The target is a bacterial thiol:disulfide interchange protein DsbD N-terminal domain-containing protein.

Target sequence: MSTIANLRKCKATMSAHLYILLSFLILMPTSQAQFNIRSETGLAESSHRRPLPAEEAFPFSTTRLNPKTIELIFLPAKAHYLYQHRFSFYLKQLEFNKTTSLEAFLPEGIAKTDEFFGAVEVYYDELKILITLPEAIIEKSVILIEYQGCADWGFCYPSRSVAIPIDTL

Starting binder sequence: QSVYYFYFYDKNDGEPYEFMFKNKEVMYEFLEALKELLEEEEEEEEESEDEEFFRQMYEQLLEQLQ

Here is the predicted structure of the unmutated complex.
Amino acid sequence: MSTIANLRKCKATMSAHLYILLSFLILMPTSQAQFNIRSETGLAESSHRRPLPAEEAFPFSTTRLNPKTIELIFLPAKAHYLYQHRFSFYLKQLEFNKTTSLEAFLPEGIAKTDEFFGAVEVYYDELKILITLPEAIIEKSVILIEYQGCADWGFCYPSRSVAIPIDTL
Amino acid sequence: QSVYYFYFYDKNDGEPYEFMFKNKEVMYEFLEALKELLEEEEEEEEESEDEEFFRQMYEQLLEQLQ
């Protein structure tokens, strides 16, 4: 129940995000022009500060570099940042409901102090993370990626957990 | 300085979404952005799962700010 419900939540959230992105893109071609027009007419502040859906704020991709290494690349949107200390990576074996921490390499971040966590390290730009997989064959497993980020103007998204089936990498 | 929390409860999910805001002004700006998002959905006859999700969020945040 808990494992399947968590996967459905992640899939439903990703589905909802993807659907919203498509709706935004279809409706927003004029919104991109509207933002450009609003910038030209002095409305840039309100357009600039609109919250993005989390998937637009912190898009990421994954690439399997070799059997033991996955490269995770985040591209935060303008004026959005990710907390170094809020990243966690797990391997979840679905049939046994077993979760194991994965080792990852995160680069040095930028020092920042904010109202939410105080003194932290953050990423504003392209972020490449290397995740190390165990050598054993991992059937019916997912990688759980947990992360959290904020908009510079003062709001933080919920912590997110995204599940990626290993057999799709 | 106080941080403002908004716990959004999606009826389709057992876990709340925790949003944090540095002040109420940012919360009101977020509320207005949700309203504008919901008003832009003109081409669909039925409310999608995404529209329902954001509508729930708008209604809960509005109630909290009243």

Every structure and binding outcome here comes from computation, and nothing has been measured.

## Design 1: M20S

With M20S, predicted binding suffers badly. Met20, on the binder's second strand, lies against the target's Phe116, Phe117 and Cys156. Serine keeps the backbone hydrogen bond to Cys156, but its packing extends only to Phe116, and the binder shifts. This greasy patch seems to need a longer, nonpolar side chain, so the edit is dropped.

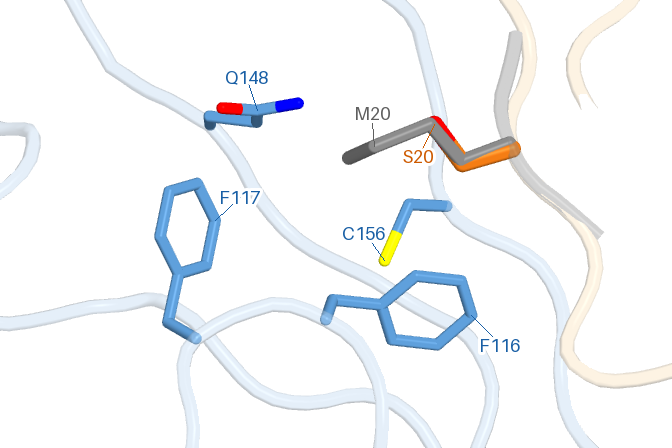
M20S, with the old side chain in gray, the new one in orange, and the target's Phe116, Phe117, Gln148 and Cys156 in blue. Each close-up shows one of several predicted models, with close polar atoms joined by dashes; only those that persist from model to model count as bonds in the text.

## Design 2: K22I

What K22I does is reduce predicted binding. The binder's loop residue Lys22 touches the target's Glu115, Trp153 and Gly154. Isoleucine keeps the backbone hydrogen bond to Gly154 but trades Trp153 for Phe116. A flexible, positive side chain may suit the neighborhood of acidic Glu115 better than a branched, neutral one. Lysine stays.

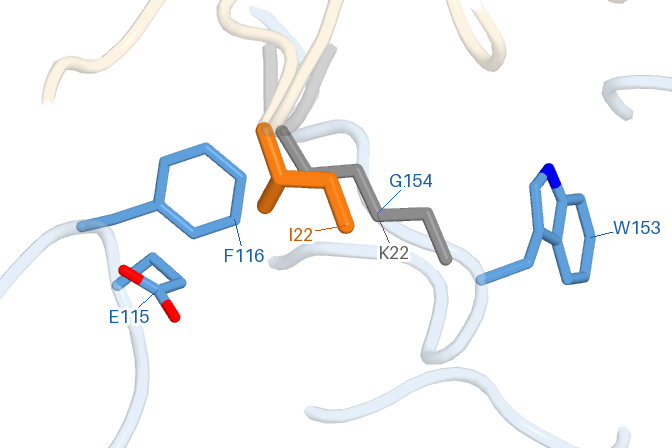
K22I beside the target's Glu115, Phe116, Trp153 and Gly154.

## Design 3: E18D and F54I

Modelled affinity after E18D and F54I stands about level with that of the parent sequence. Binder residue 18, on the second strand, only grazes the target around Tyr157 and Pro158 with either acid. Residue 54, on the binder's second helix, makes no lasting target contact before or after. Neither edit is kept.

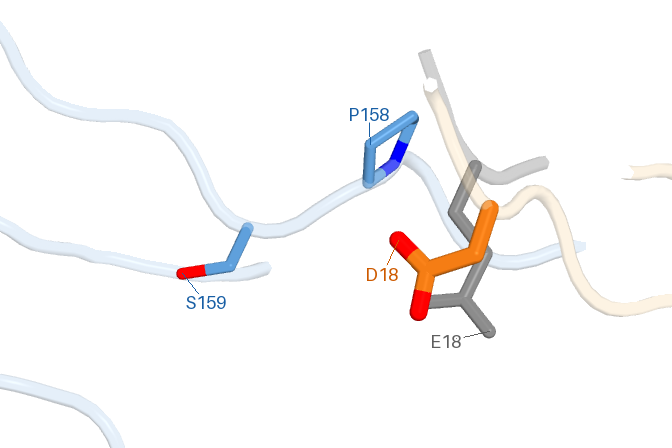
E18D near the target's Pro158 and Ser159.

## Design 4: Y17H and E18D

For Y17H with E18D, the predicted binding call is essentially unchanged. Histidine's ring rests on the target's Pro158 as tyrosine's does, and the binder's Asp18 remains peripheral. The binder's Phe19 picks up the target's Phe155 and Tyr157 while its Lys22 loses Trp153, changes that may offset each other. The parent sequence stands.

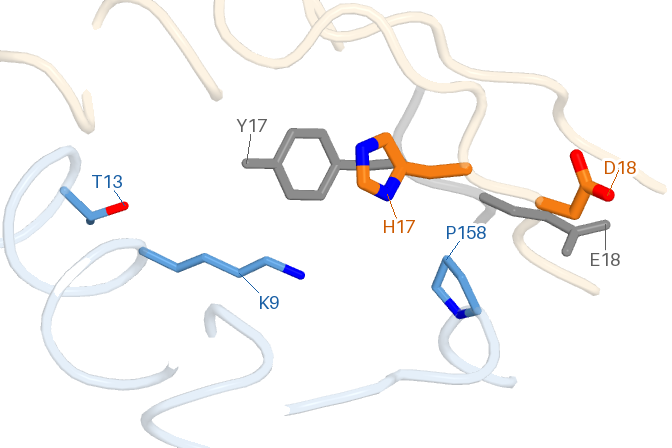
Y17H and E18D with the target's Lys9, Thr13 and Pro158.

## Design 5: A33G

So, A33G versus the parent sequence: the variant is predicted to bind tighter. Ala33, on the binder's first helix, leans on the target's Pro51, whereas glycine only skims Arg50 and Pro51. The binder resettles, and its Leu34 now meets Pro51, although its Lys22 loses the target's Trp153. Glycine usually costs a helix some stability, but removing the methyl group may let the larger leucine reach the proline. A33G is carried forward.

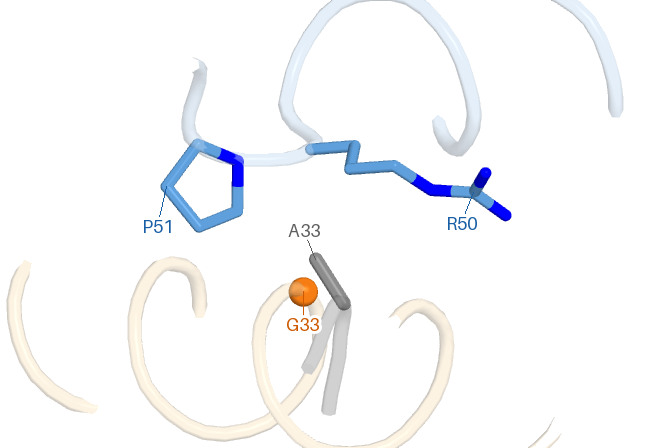
A33G next to the target's Arg50 and Pro51.

## Design 6: E18N and E36R

Judged against the parent sequence, the modelled hold of the E18N and E36R variant is neither firmer nor looser. Binder residue 18 stays at the fringe. On the first helix, the binder's Glu36 gives up its salt bridge to the target's Arg50, but the new arginine lies against the target's His48 and hydrogen bonds to it, perhaps compensating. Both edits are set aside.

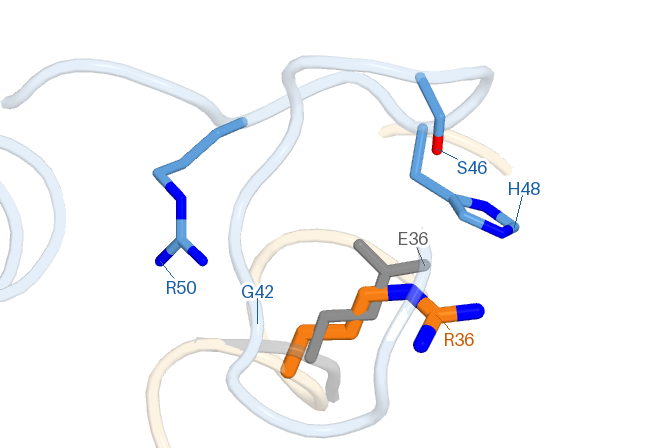
E36R with the target's Gly42, Ser46, His48 and Arg50.

## Design 7: Y17E

Under Y17E, predicted binding is largely unaffected. In the current parent sequence, the binder's Tyr17 touches the target's Pro158 and Lys9, hydrogen bonding to the latter. Glutamate retains only Pro158. With histidine also tolerated earlier, this strand position looks undemanding. The edit is not kept.

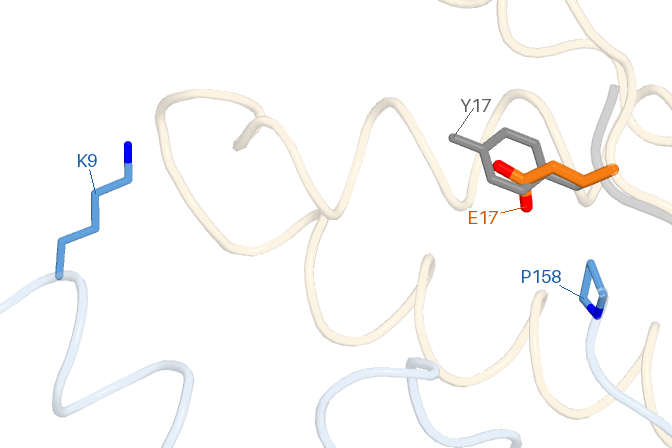
Y17E near the target's Lys9 and Pro158.

## Design 8: E15D and L34N

Together, E15D and L34N sharply reduce predicted binding. Binder residue 15 sits in a loop with no consistent target contact. Leu34 rests on the target's Pro51, while the polar asparagine just brushes Arg49, Arg50 and Pro51. The binder's Glu40 also loses its salt bridge to Arg50, and its Val26 leaves the target's Phe155. L34N is the likelier cause, though the pair cannot prove it. Both are discarded.

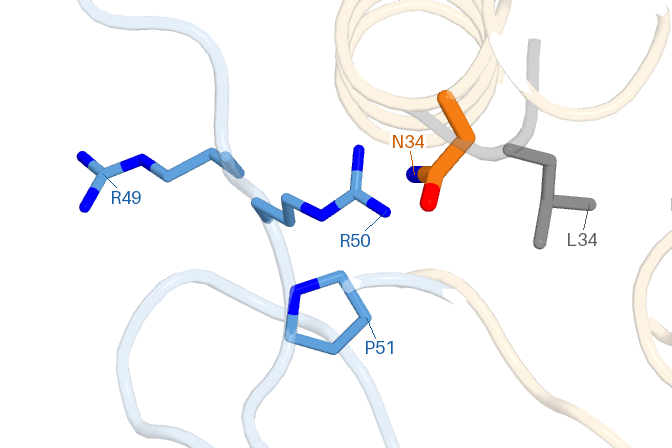
L34N by the target's Arg49, Arg50 and Pro51, with the old binder laid onto the new pose.

## Design 9: F19W

Computed affinity after F19W stands above that of the parent sequence. Phe19, on the binder's second strand, contacts the target's Tyr157 and Pro158. Tryptophan keeps both and adds Phe155. Its broader ring system plausibly covers more of this surface of aromatic and proline rings. F19W joins the parent sequence.

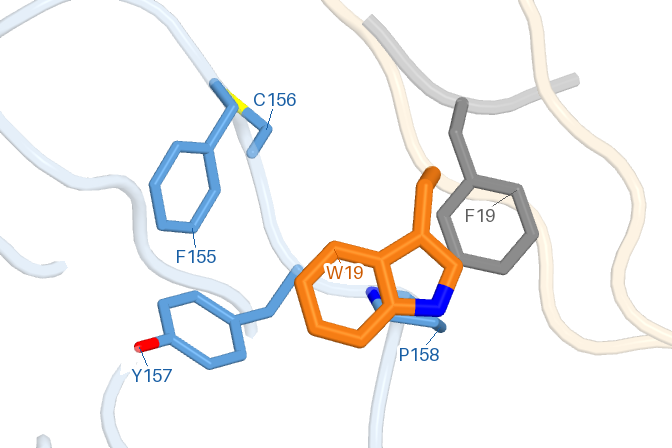
F19W against the target's Phe155, Cys156, Tyr157 and Pro158.

## Design 10: E40D and E47S

E40D with E47S gets a predicted binding call of little change. At position 40 of the binder's first helix, the shorter aspartate still forms a salt bridge with the target's Arg50, so either acid appears to serve. The binder's loop residue 47 has no stable target contact. A new salt bridge from binder Glu29 to target Arg49 brings no evident benefit, and neither edit is retained.

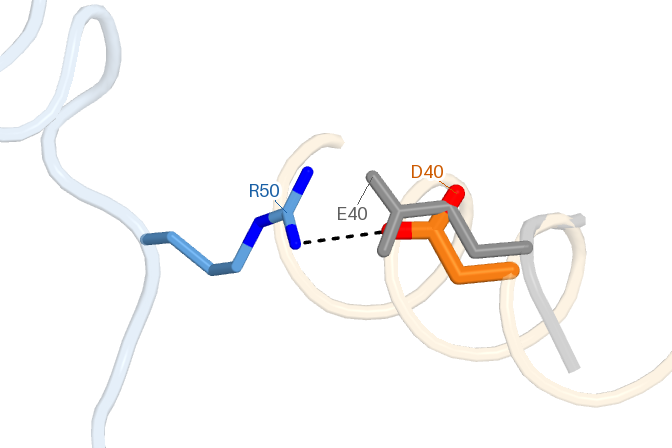
E40D and the target's Arg50, with the old binder laid onto the new pose.

## Design 11: L37I and F53T

Between the L37I and F53T variant and the parent sequence, the variant is expected to bind tighter. On the binder's first helix, Leu37 hardly reaches the target's Pro51, while isoleucine settles against Arg50, whose long side chain offers nonpolar surface as well as charge. Residue 53, on the second helix, has no persistent target contact in either form.

As the binder moves, its Asp50 comes onto the target's Pro53, close to the like-charged Glu55 and Glu56. Either edit could drive that rearrangement, so neither gets sole credit. Both are carried forward.

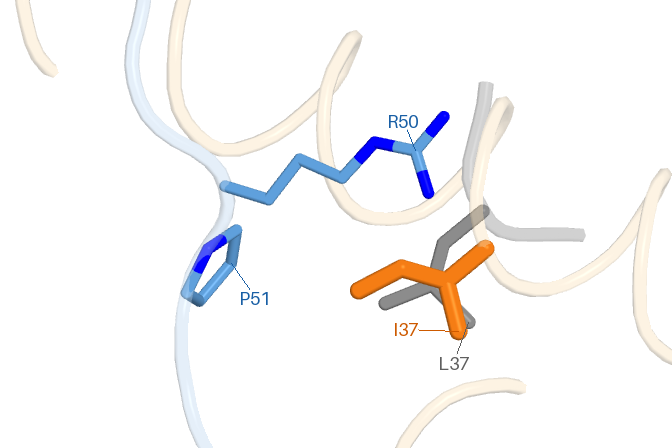
L37I beside the target's Arg50 and Pro51.

## Design 12: V3I and D50N

Compared with the parent sequence, V3I and D50N leave the modelled grip much the same. Isoleucine at the binder's loop position 3 touches the target's Glu115 and Phe116, as valine does. Asn50, on the binder's second helix, keeps the target's Pro53 and removes the like-charge pairing with Glu55 and Glu56. That looks helpful chemically, yet no gain shows, and the edits are left behind.

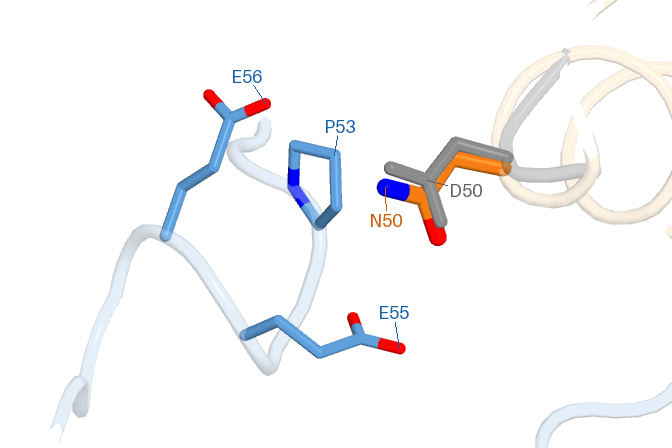
D50N near the target's Pro53, Glu55 and Glu56, with the old binder laid onto the new pose.

## Design 13: V3I

As for V3I alone, predicted binding is about the same. The binder shifts, but the slightly larger side chain finds no partners beyond the target's Glu115 and Phe116. Either branched residue seems adequate, and valine remains.

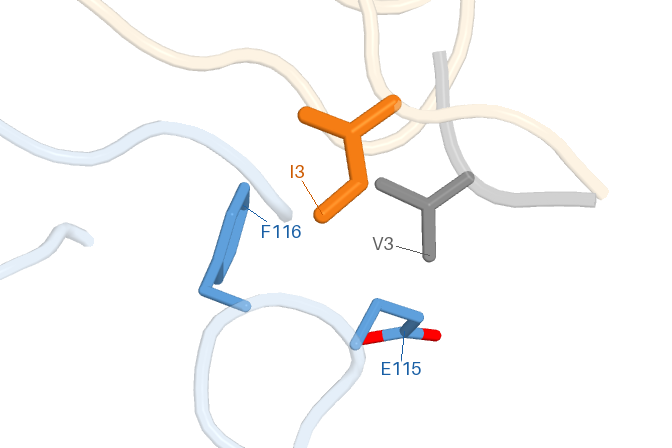
V3I beside the target's Glu115 and Phe116.

## Design 14: N12E and D50N

What N12E and D50N do, basically, is leave computed binding where it was. The binder's loop residue 12 forms no regular target contact either way. Its Asn50 again rests on the target's Pro53 without bringing a negative charge near Glu55 and Glu56. The parent sequence carries on unchanged.

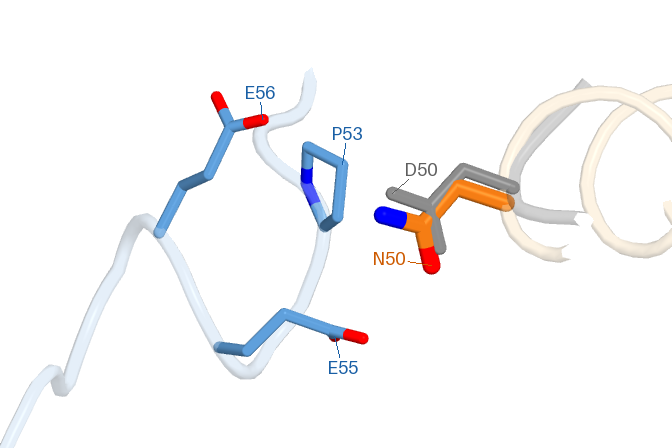
D50N with the target's Pro53, Glu55 and Glu56.

## Design 15: D50N

Predicted affinity after D50N alone is roughly level with that of the parent sequence. Here the binder's asparagine keeps the target's Pro53 and even hydrogen bonds to Glu55. The contacts don't explain the lack of gain, though water may screen the original repulsion enough to make it cheap. Aspartate stays.

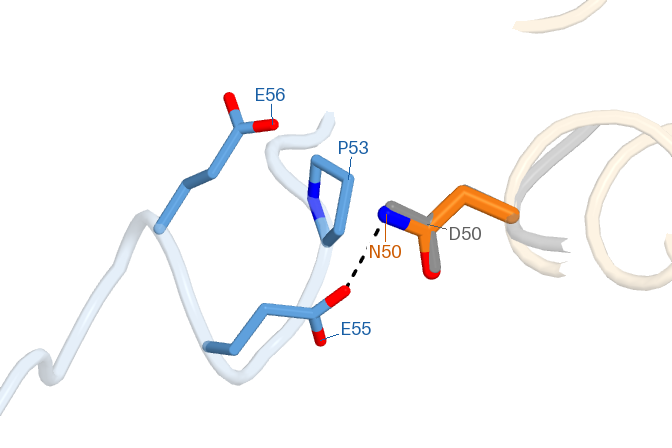
D50N alone, near the target's Pro53, Glu55 and Glu56.

## Design 16: E18I and F30Y

For E18I with F30Y, the predicted call is weaker binding than the parent sequence. Binder residue 18 still only skirts the target. Tyr30, on the first helix, touches the target's Pro51 and Phe155 just as phenylalanine does, but the binder moves, losing the salt bridge from its Glu36 to Arg50 and the contact from its Asp50 to Pro53. A hydroxyl may sit poorly in this nonpolar spot, although E18I could contribute. Both are dropped.

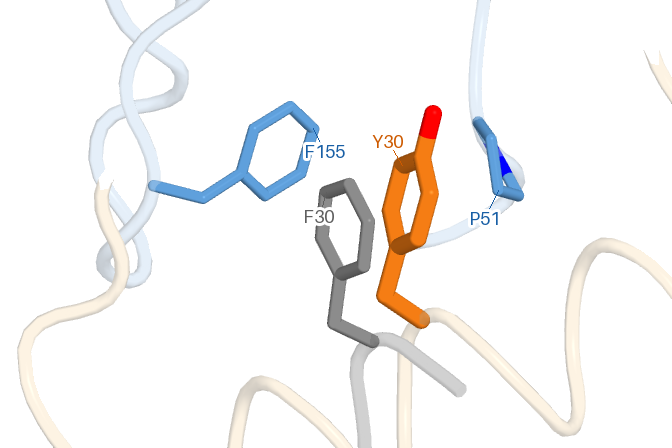
F30Y with the target's Pro51 and Phe155.

## Design 17: L34E

Set L34E against the parent sequence, and the variant is predicted to bind far more weakly. The binder's Leu34 lies on the target's Pro51; with glutamate, no reliable placement emerges, so there are no new contacts to read. A charge is probably a poor substitute for leucine's fit against the proline ring. This single edit also strengthens the suspicion about L34N. Leucine is retained.

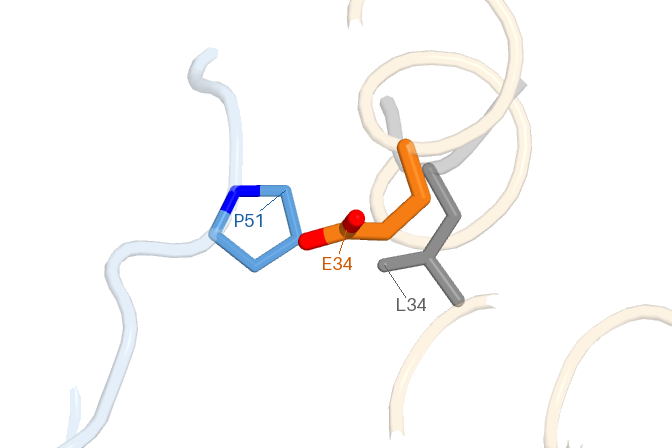
L34E near the target's Pro51, with the variant laid onto the earlier design's pose.

## Design 18: E47D and D50N

Judged against the parent sequence, the E47D and D50N variant has much the same predicted hold. Binder residue 47 still lacks a lasting target contact, and Asn50 keeps the target's Pro53. The binder's Val26 and Phe30 gain the target's Trp153, and its Glu32 gains His48, without a clear payoff. Neither edit goes forward.

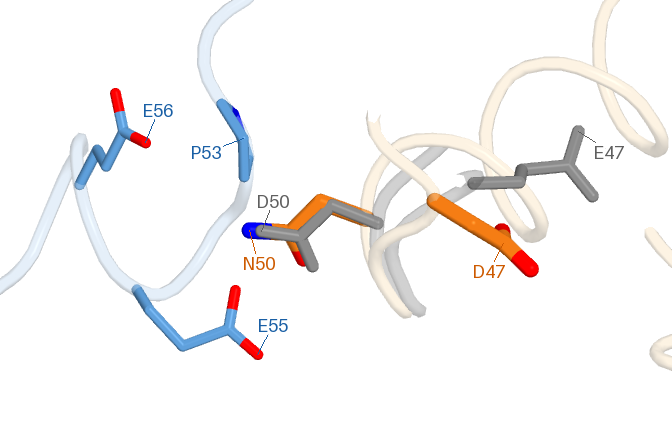
D50N and E47D, shown with the target's Pro53, Glu55 and Glu56.

## Design 19: L34F and F54Y

On L34F with F54Y, predicted binding suffers heavily. The binder's Phe34 still touches the target's Pro51. Its Phe54, which by now rests on the target's Pro53, becomes a tyrosine that scarcely reaches it, and its Asp50 loses Pro53 too. Extra bulk at 34 might displace the second helix, or the hydroxyl at 54 might be unwelcome; this design cannot separate the two. Both edits are discarded.

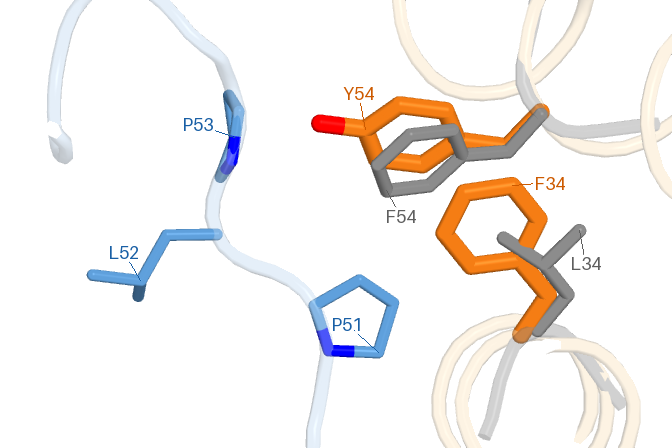
F54Y and L34F near the target's Pro51, Leu52 and Pro53, with the old binder laid onto the new pose.

## The final design

The best overall is design 11, which carries F19W, A33G, L37I and F53T. It is predicted to bind far better than the starting sequence, with a confidently modelled interface.

Final binder sequence: QSVYYFYFYDKNDGEPYEWMFKNKEVMYEFLEGLKEILEEEEEEEEESEDEETFRQMYEQLLEQLQ

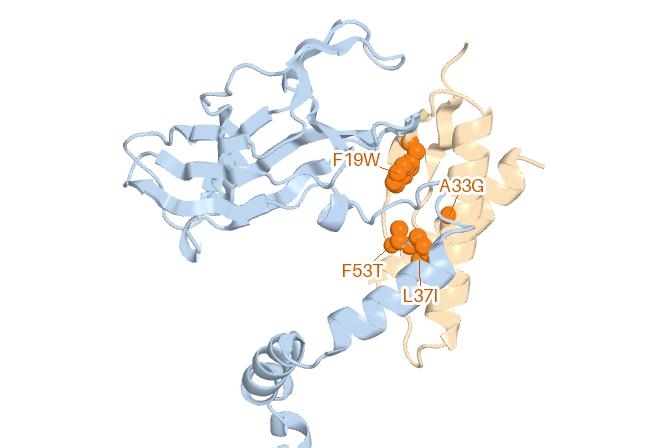
The final complex, with the target in pale blue, the binder in pale orange, and side chains that differ from the start as orange spheres.

## What this target wants

The predictions favor a binder that lays a strand along the target's Gly154 to Pro158, with backbone hydrogen bonds from binder residue 20 to Cys156 and from residue 22 to Gly154. Side chains matter on top of that pairing. The binder does best with a broad aromatic at 19, a long nonpolar methionine at 20 to reach the target's Phe116 and Phe117, and lysine at 22. Its Phe21, never varied, also contacts the target's Phe155.

Around the target's Arg50 to Pro53, the predictions favor a close fit from the binder's helices: glycine at 33, leucine at 34, and isoleucine at 37, the last tested only alongside Thr53. The binder's Phe30 and Phe54 cover the target's prolines, and its acids at 36 and 40 pair with Arg50, though Arg36 and Asp40 are tolerated in paired edits.

The clearest predicted liabilities in the binder are serine at 20, isoleucine at 22 and glutamate at 34. Asparagine or phenylalanine at 34 and tyrosine at 30 or 54 also warrant caution, though each comes with a second edit. The substitutions tried at binder positions 3, 12, 17, 47 and 50 make little predicted difference, even when they remove an apparent charge repulsion.